# Side-chain substitutions in a nanobody against a NIPSNAP family protein

The site on this NIPSNAP family containing protein posed a problem of mixed chemistry. A helix rich in alanine and glycine offered few large side chains to grip, while the neighbouring loops and strands placed hydrophobic groups close to charged ones. A binder had to cover the nonpolar surface without leaving buried charges unpaired.

Target sequence: MRVFQLRTYTLKTPEAAAQYAEIWYAHITSLKAFHIQTHGVFQPLAHERQVIALVSYPENADVPALGAAYMSSDAFRADMAGFDIAMIEKVEETLLGALPASPLQ

Starting nanobody sequence: EVQLVESGGGLVQPGGSLRLSCAASGRIPDDYSIGWFRQAPGKGRELVASIRWGTGKTYYPDSVEGRFTISRDNAKRMVYLQMNSLRAEDTAVYYCAALRSKGAFEPEVYWGQGTQVTVSS

Numbering ran sequentially along each chain and followed no antibody scheme. All structures and binding outcomes were computed predictions, with no experimental measurements behind them.

At the start, the binder's Ser33 in CDR1 and Arg52 in CDR2 engaged target Asp62, and its Tyr59 lay against the same target loop. Framework Phe37 and CDR3 residues Leu99, Ser101 and Pro107 lined the target helix, while binder Phe105 sat in a hydrophobic cluster. This design served as the first lead.

## 1. Serine 50 to threonine and phenylalanine 105 to methionine

Relative to the starting design, changing serine 50 to threonine and phenylalanine 105 to methionine made the predicted interaction much stronger. CDR2 position 50 only grazed target Asp62 in either form. In CDR3, Met105 kept the contacts with target Met71, Phe76, Ile85 and Ile88, gave up Tyr9 and Tyr20, and reached Val91. Binder Ala104 also settled against target Val91 and Glu93.

A flexible thioether may have fitted the cluster better than a rigid ring, although neither substitution was isolated. Both were carried forward in the new lead.

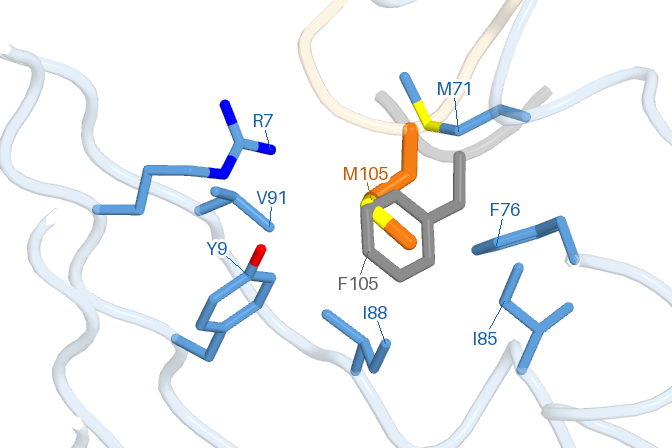
Phenylalanine 105 to methionine, with the old side chain in gray, the new one in orange, and target residues including Met71, Phe76 and Val91 in blue. These views use one predicted model apiece and draw its polar contacts as dashes; the discussion ignores those that don't recur across predictions.

## 2. Arginine 52 to proline

Incorporating arginine 52 to proline did not appreciably alter predicted affinity. The salt bridge to target Asp62 disappeared, and proline made only glancing contact there. The contacts did not explain why losing the charge pair cost so little. The current lead kept Arg52.

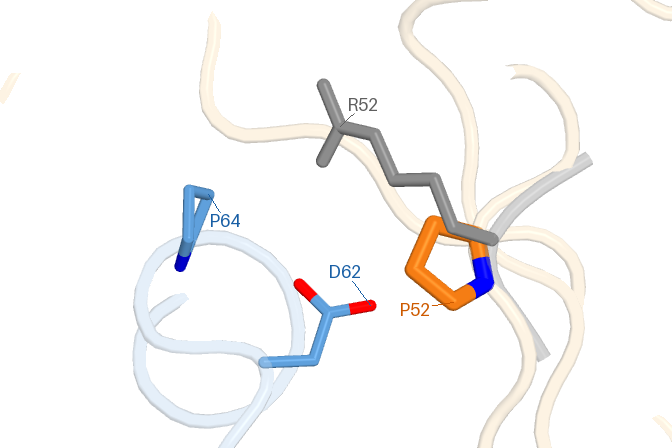
Arginine 52 to proline, beside target Asp62 and Pro64.

## 3. Methionine 105 to tyrosine and proline 107 to leucine

With methionine 105 changed to tyrosine and proline 107 to leucine, computed affinity moved downward. Tyr105 retained target Ile85, Ile88 and Val91 but lost Met71 and Phe76, and binder Ala104 left target Glu93. Leu107 covered target Ala68 and Met71 as proline had. A poorly fitting phenol or a looser CDR3 backbone could have been responsible, and neither substitution was kept.

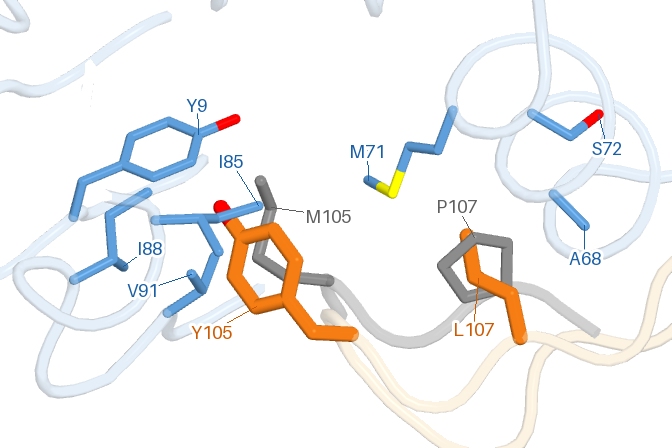
Methionine 105 to tyrosine and proline 107 to leucine, with target Ala68, Met71, Ile85, Ile88 and Val91.

## 4. Serine 101 to leucine

The serine 101 to leucine variant had a higher modelled affinity than the current lead. Serine had touched only target Pro64, whereas leucine extended from CDR3 along the helix to Gly67 and Ala68. Binder Leu99 also gained target Ala68. Glycine and alanine leave a shallow, nonpolar space on a helix, which leucine plausibly filled. This design became the current lead.

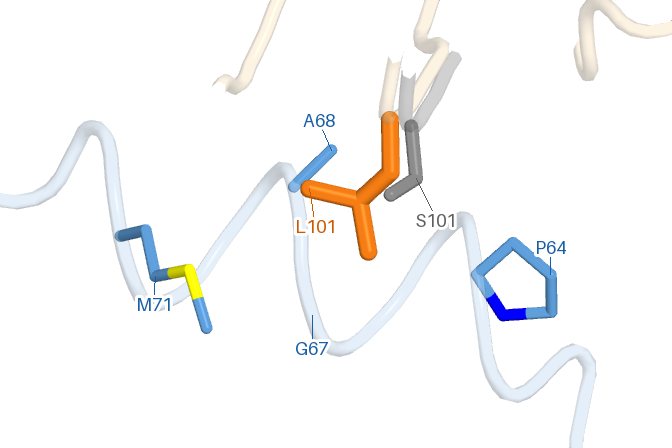
Serine 101 to leucine, with target Pro64, Gly67, Ala68 and Met71.

## 5. Leucine 101 to tyrosine

Relative to the current lead, leucine 101 to tyrosine made the predicted interaction much weaker. Tyrosine kept target Pro64 but traded Gly67 and Ala68 for Met71 and Glu93, forming a hydrogen bond to the latter. Binder Ala104 lost target Val91. The new bond apparently could not repay the loss of close helix packing, so Leu101 stayed.

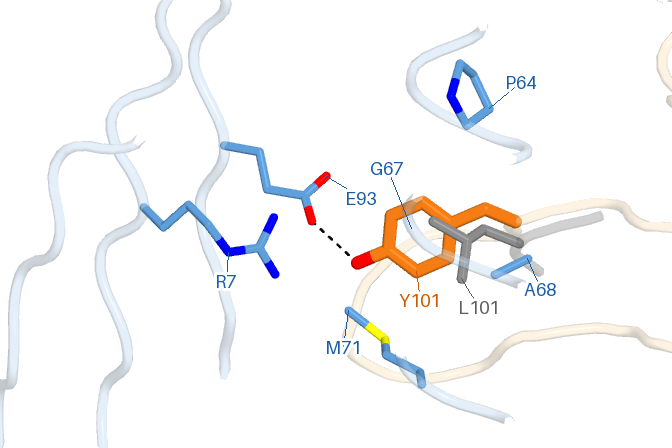
Leucine 101 to tyrosine, with target Pro64, Gly67, Ala68, Met71 and Glu93.

## 6. Threonine 50 to valine and lysine 57 to serine

Incorporating threonine 50 to valine and lysine 57 to serine reduced expected affinity. Valine, like threonine, merely brushed target Asp62 and Ala65, while Ser57 lost lysine's faint contact with target Asn60. Removing a hydroxyl and a positive charge from CDR2 may have been unfavorable near this acidic loop, but such light contacts gave no firm explanation. The lead was unchanged.

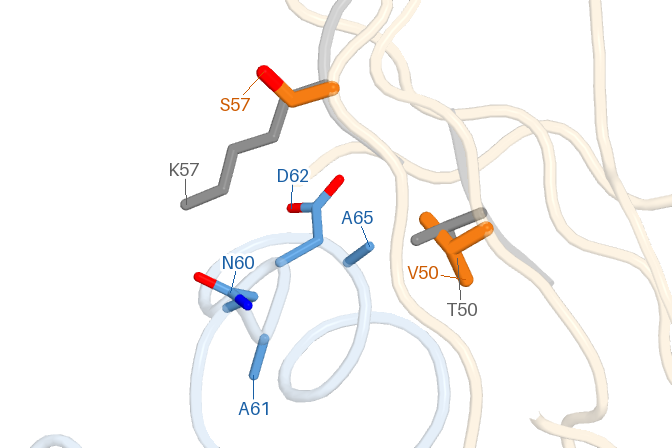
Threonine 50 to valine and lysine 57 to serine, near target Asn60, Asp62 and Ala65.

## 7. Tyrosine 59 to phenylalanine and leucine 101 to phenylalanine

With tyrosine 59 and leucine 101 both changed to phenylalanine, predicted affinity moved sharply downward. Phe59 preserved the contacts with target Pro58, Asn60 and Ala61. Phe101 kept leucine's helix contacts and added target Met71, while binder Met105 lost target Phe76. The ring at 101 may have crowded Met105, though this pair alone could not establish that. Both substitutions were dropped.

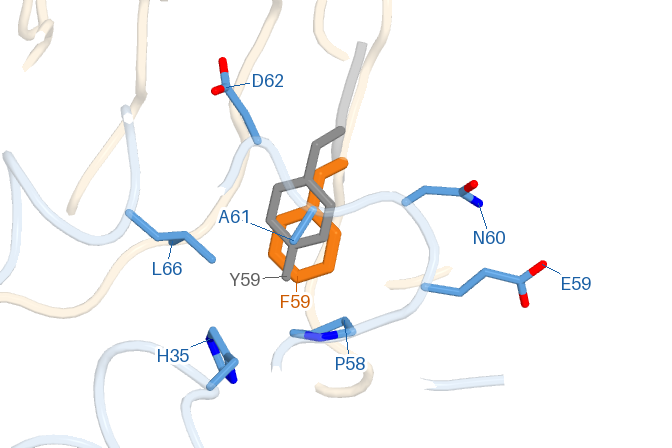
Tyrosine 59 to phenylalanine, with target Pro58, Asn60 and Ala61.

## 8. Leucine 99 to proline and arginine 100 to methionine

The variant combining leucine 99 to proline with arginine 100 to methionine had a much lower computed affinity than the current lead. Pro99 held target Ala65 and Ala68 but no longer reached Ala69, and position 100 still only skimmed Ala68. Reduced helix coverage, a constrained CDR3 backbone and the lost charge were all possible causes. The lead stood.

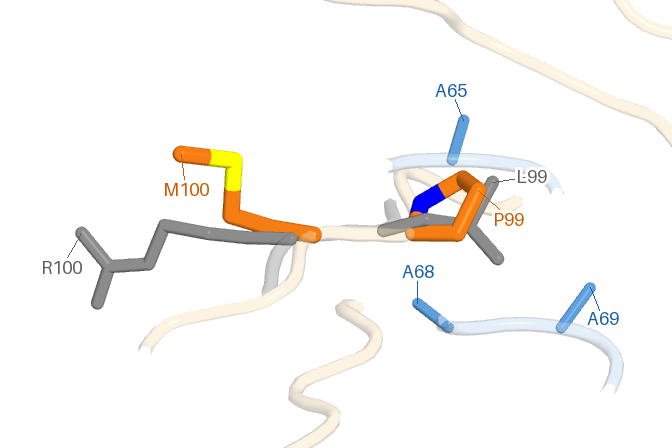
Leucine 99 to proline and arginine 100 to methionine, with target Ala65, Ala68 and Ala69.

## 9. Arginine 100 to lysine and proline 107 to valine

Relative to the current lead, arginine 100 to lysine with proline 107 to valine made the modelled interaction much weaker. Locally little changed: Lys100 grazed target Ala68, and Val107 lay against Ala68 and Met71. Farther away, binder Ser33 lost its hydrogen bond to target Asp62, binder Leu47 shifted from target Leu66 to Phe34, and binder Tyr59 shifted from target Ala61 to Leu66. This suggested that altering CDR3 had reseated the whole nanobody. Neither substitution was retained.

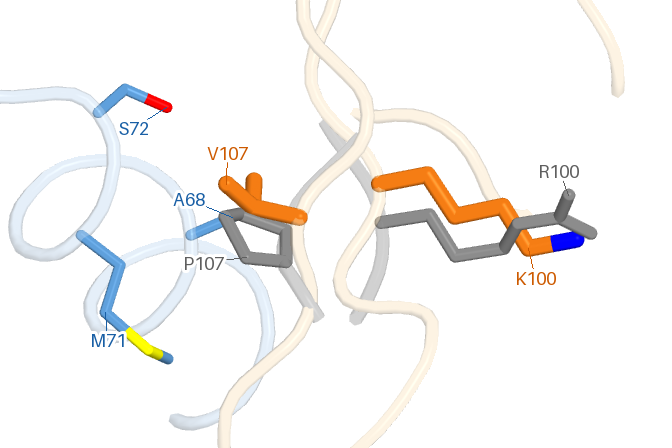
Proline 107 to valine and arginine 100 to lysine, with target Ala68, Met71 and Ser72.

## 10. Tyrosine 59 to methionine and valine 109 to methionine

Incorporating tyrosine 59 to methionine and valine 109 to methionine reduced predicted affinity. Met59 kept target Ala61 but exchanged Pro58 and Asn60 for Leu66. In CDR3, position 109 moved from target Ala68 to Ser72. A flat ring may have suited the target's proline-containing loop better, although the two effects could not be separated. The design was set aside.

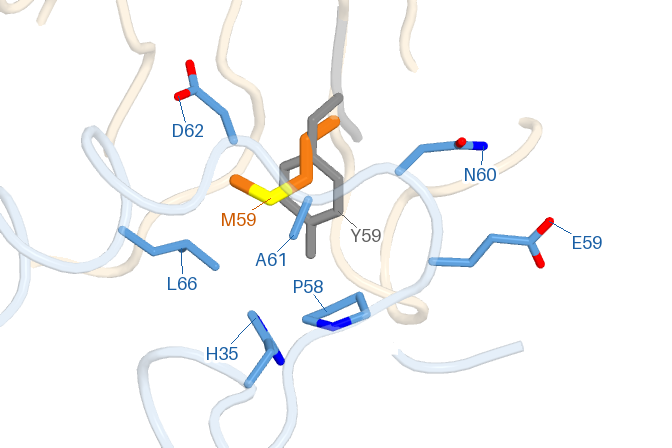
Tyrosine 59 to methionine, with target Pro58, Asn60, Ala61 and Leu66.

## 11. Tyrosine 59 to phenylalanine

Under tyrosine 59 to phenylalanine alone, computed affinity hardly moved. The ring still rested on target Pro58, Asn60 and Ala61, so the hydroxyl appeared dispensable. That pointed to Phe101 as the likely source of the large loss in design 7. The current lead retained Tyr59.

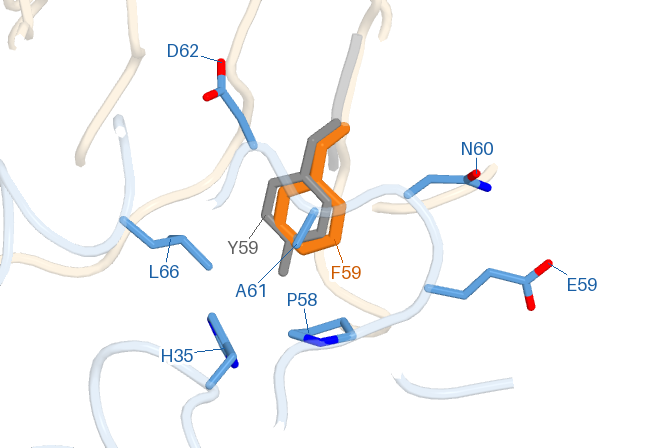
Tyrosine 59 to phenylalanine, beside target Pro58 through Asp62.

## 12. Threonine 50 to serine and proline 107 to arginine

For the variant pairing threonine 50 to serine with proline 107 to arginine, predicted affinity was far lower than the current lead's. No reliable bound arrangement emerged, leaving the new contacts unknown. Thr50 had only brushed the target, whereas Pro107 had covered target Ala68 and Met71, a nonpolar patch probably ill suited to a long, charged side chain. Neither change was adopted.

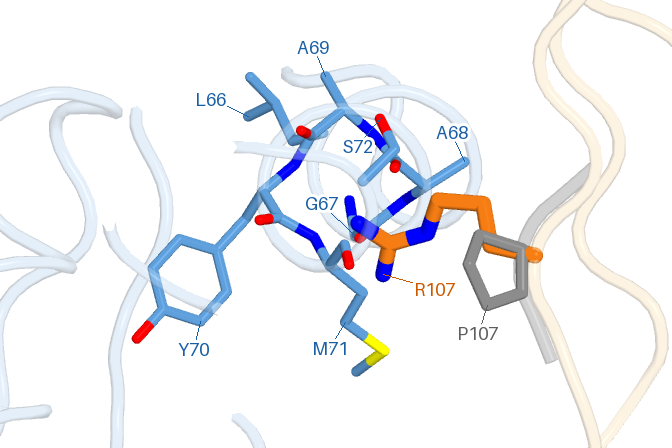
Proline 107 to arginine, laid onto the earlier design's pose beside target Leu66 through Ser72.

## 13. Serine 33 to isoleucine and leucine 99 to glycine

Relative to the current lead, serine 33 to isoleucine with leucine 99 to glycine made the expected interaction much weaker. This variant could not be placed on the target with confidence either. Isoleucine lacked the hydroxyl that had bonded to target Asp62, and glycine had no side chain to cover target Ala65, Ala68 and Ala69. Either loss might have mattered, and the lead remained as it was.

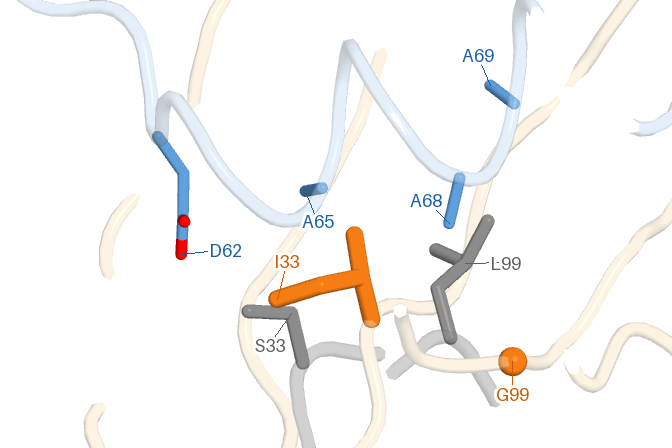
Serine 33 to isoleucine and leucine 99 to glycine, with target Asp62, Ala65, Ala68 and Ala69.

## 14. Proline 29 to leucine and alanine 104 to proline

Incorporating proline 29 to leucine and alanine 104 to proline boosted predicted affinity. CDR1 position 29 made no lasting target contact before or after. Pro104 kept target Val91, added Glu93 and formed a backbone hydrogen bond to target Arg7. Binder Thr50 now packed against target Asp62 and hydrogen-bonded to it, while binder Leu99 lost target Ala65.

Proline may have held CDR3 in a shape suited to the target strands, though an indirect contribution from Leu29 remained possible. Both substitutions entered the current lead.

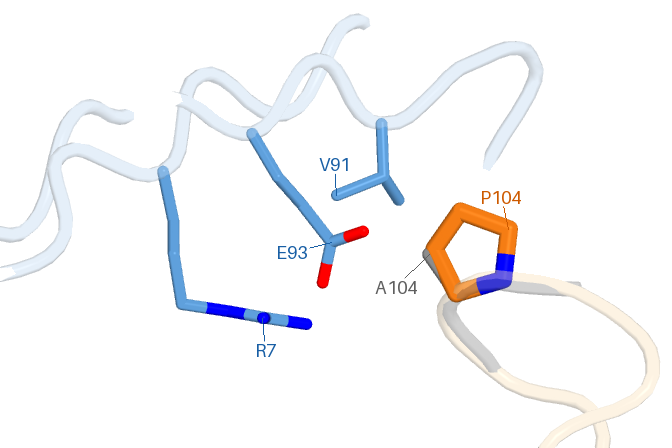
Alanine 104 to proline, with target Arg7, Val91 and Glu93.

## 15. Serine 33 to arginine and arginine 52 to asparagine

With serine 33 changed to arginine and arginine 52 to asparagine, modelled affinity fell steeply. Arg33 took over the salt bridge to target Asp62 and touched Pro64 and Ala65, while Asn52 scarcely reached Asp62. Binder Thr50 lost its hold on that aspartate, binder Tyr59 left target Asn60, and binder Pro61 met target His35. Relocating the charge seemed to disturb the surrounding polar network. The pair was not kept.

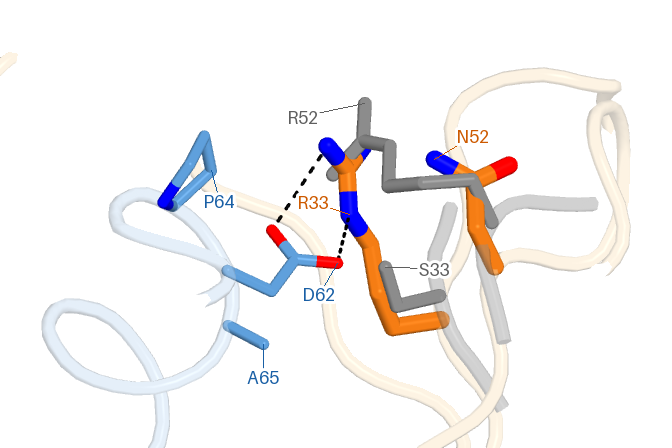
Serine 33 to arginine and arginine 52 to asparagine, with target Asp62, Pro64 and Ala65.

## 16. Leucine 101 to lysine and methionine 105 to leucine

The variant carrying leucine 101 to lysine and methionine 105 to leucine had a lower predicted affinity than the current lead. Lys101 left target Gly67 and Ala68 for Met71 and a salt bridge with Glu93, which brought it near the like charge of target Arg7. Leu105 touched target Ile88 and Val91, losing Tyr9, Met71, Phe76 and Ile85. Binder Thr50 also released target Asp62, and binder Leu99 slid from target Ala68 to Ala65. Repulsion and poorer packing could have outweighed the new charge pair. The lead was retained.

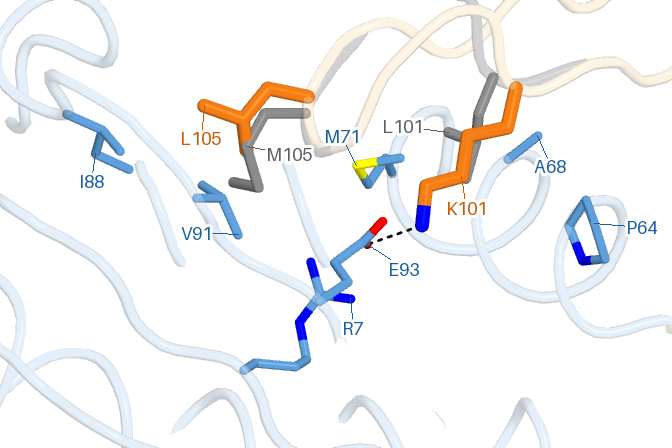
Methionine 105 to leucine and leucine 101 to lysine, with target Arg7, Met71, Ile88, Val91 and Glu93.

## 17. Arginine 52 to serine and arginine 100 to lysine

Relative to the current lead, arginine 52 to serine with arginine 100 to lysine made the computed interaction much weaker. Ser52 had no stable target contact, and target Asp62 lost both its salt bridge and its hydrogen bond from binder Thr50. Lys100 still grazed target Ala68, which binder Leu99 no longer covered. Depriving the carboxylate of partners probably contributed. Both arginines stayed in the lead.

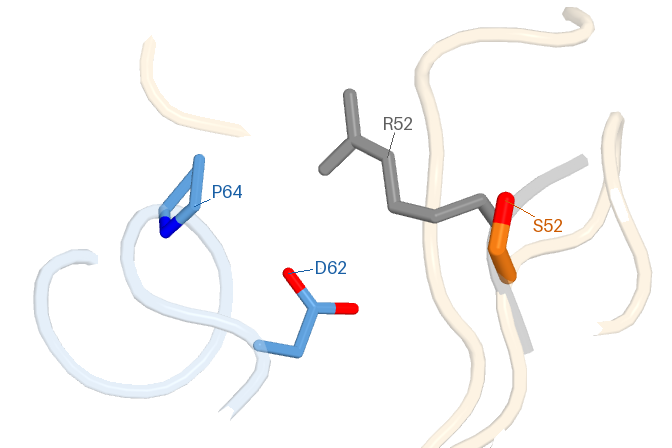
Arginine 52 to serine, beside target Asp62 and Pro64.

## 18. Arginine 100 to lysine

Incorporating arginine 100 to lysine alone reduced predicted affinity. Its marginal contact with target Ala68 persisted, yet binder Thr50 disengaged from target Asp62 and binder Leu99 moved from target Ala68 to Ala65. Arg100 may therefore have supported the binding geometry indirectly, and it was kept. The larger loss in design 17 suggested an added cost from Ser52, although proline had been tolerated there in an earlier lead.

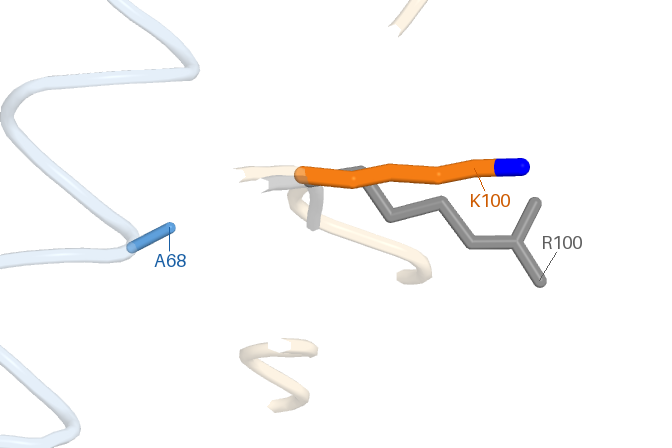
Arginine 100 to lysine, beside target Ala68.

## The best design and what the target favored

Design 14 was best overall, with a confidently modelled interface and much stronger predicted binding than the start. It carried proline 29 to leucine, serine 50 to threonine, serine 101 to leucine, alanine 104 to proline and phenylalanine 105 to methionine.

Final sequence: EVQLVESGGGLVQPGGSLRLSCAASGRILDDYSIGWFRQAPGKGRELVATIRWGTGKTYYPDSVEGRFTISRDNAKRMVYLQMNSLRAEDTAVYYCAALRLKGPMEPEVYWGQGTQVTVSS

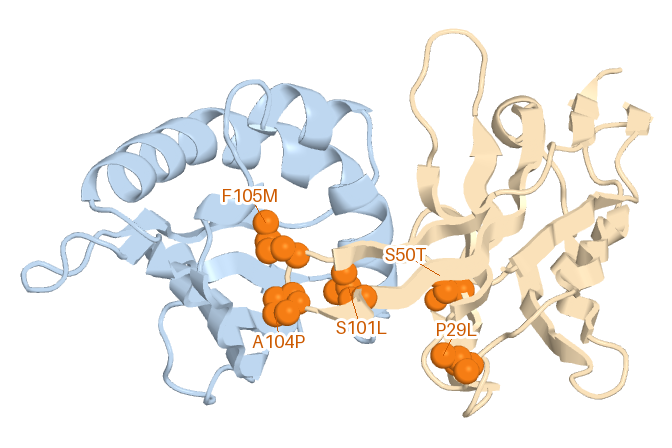
The whole final complex, with the target in pale blue, the binder in pale orange and side chains that differ from the start as orange spheres.

The predictions favored close nonpolar coverage of the target helix by binder Leu99, Leu101, Pro107 and Val109, supported by framework Phe37 and Leu47. The clearest single gain was leucine at 101, lying over target Gly67 and Ala68. Flexible Met105 in the hydrophobic cluster and rigid Pro104 against the strands were also favored, though each arrived with another substitution.

At the target loop, the predictions favored small hydroxyl-bearing residues at binder positions 33 and 50, together with Arg52, around target Asp62. The salt bridge itself was not always essential. Binder position 59 accepted either tyrosine or phenylalanine, and position 100 preferred arginine to lysine despite little direct contact.

Predicted binding suffered with aromatic rings at binder position 101, and in the paired substitutions that replaced Ser33, Leu99, Met105 or Pro107. New hydrogen bonds or salt bridges did not rescue designs that gave up helix packing or disrupted the network around target Asp62.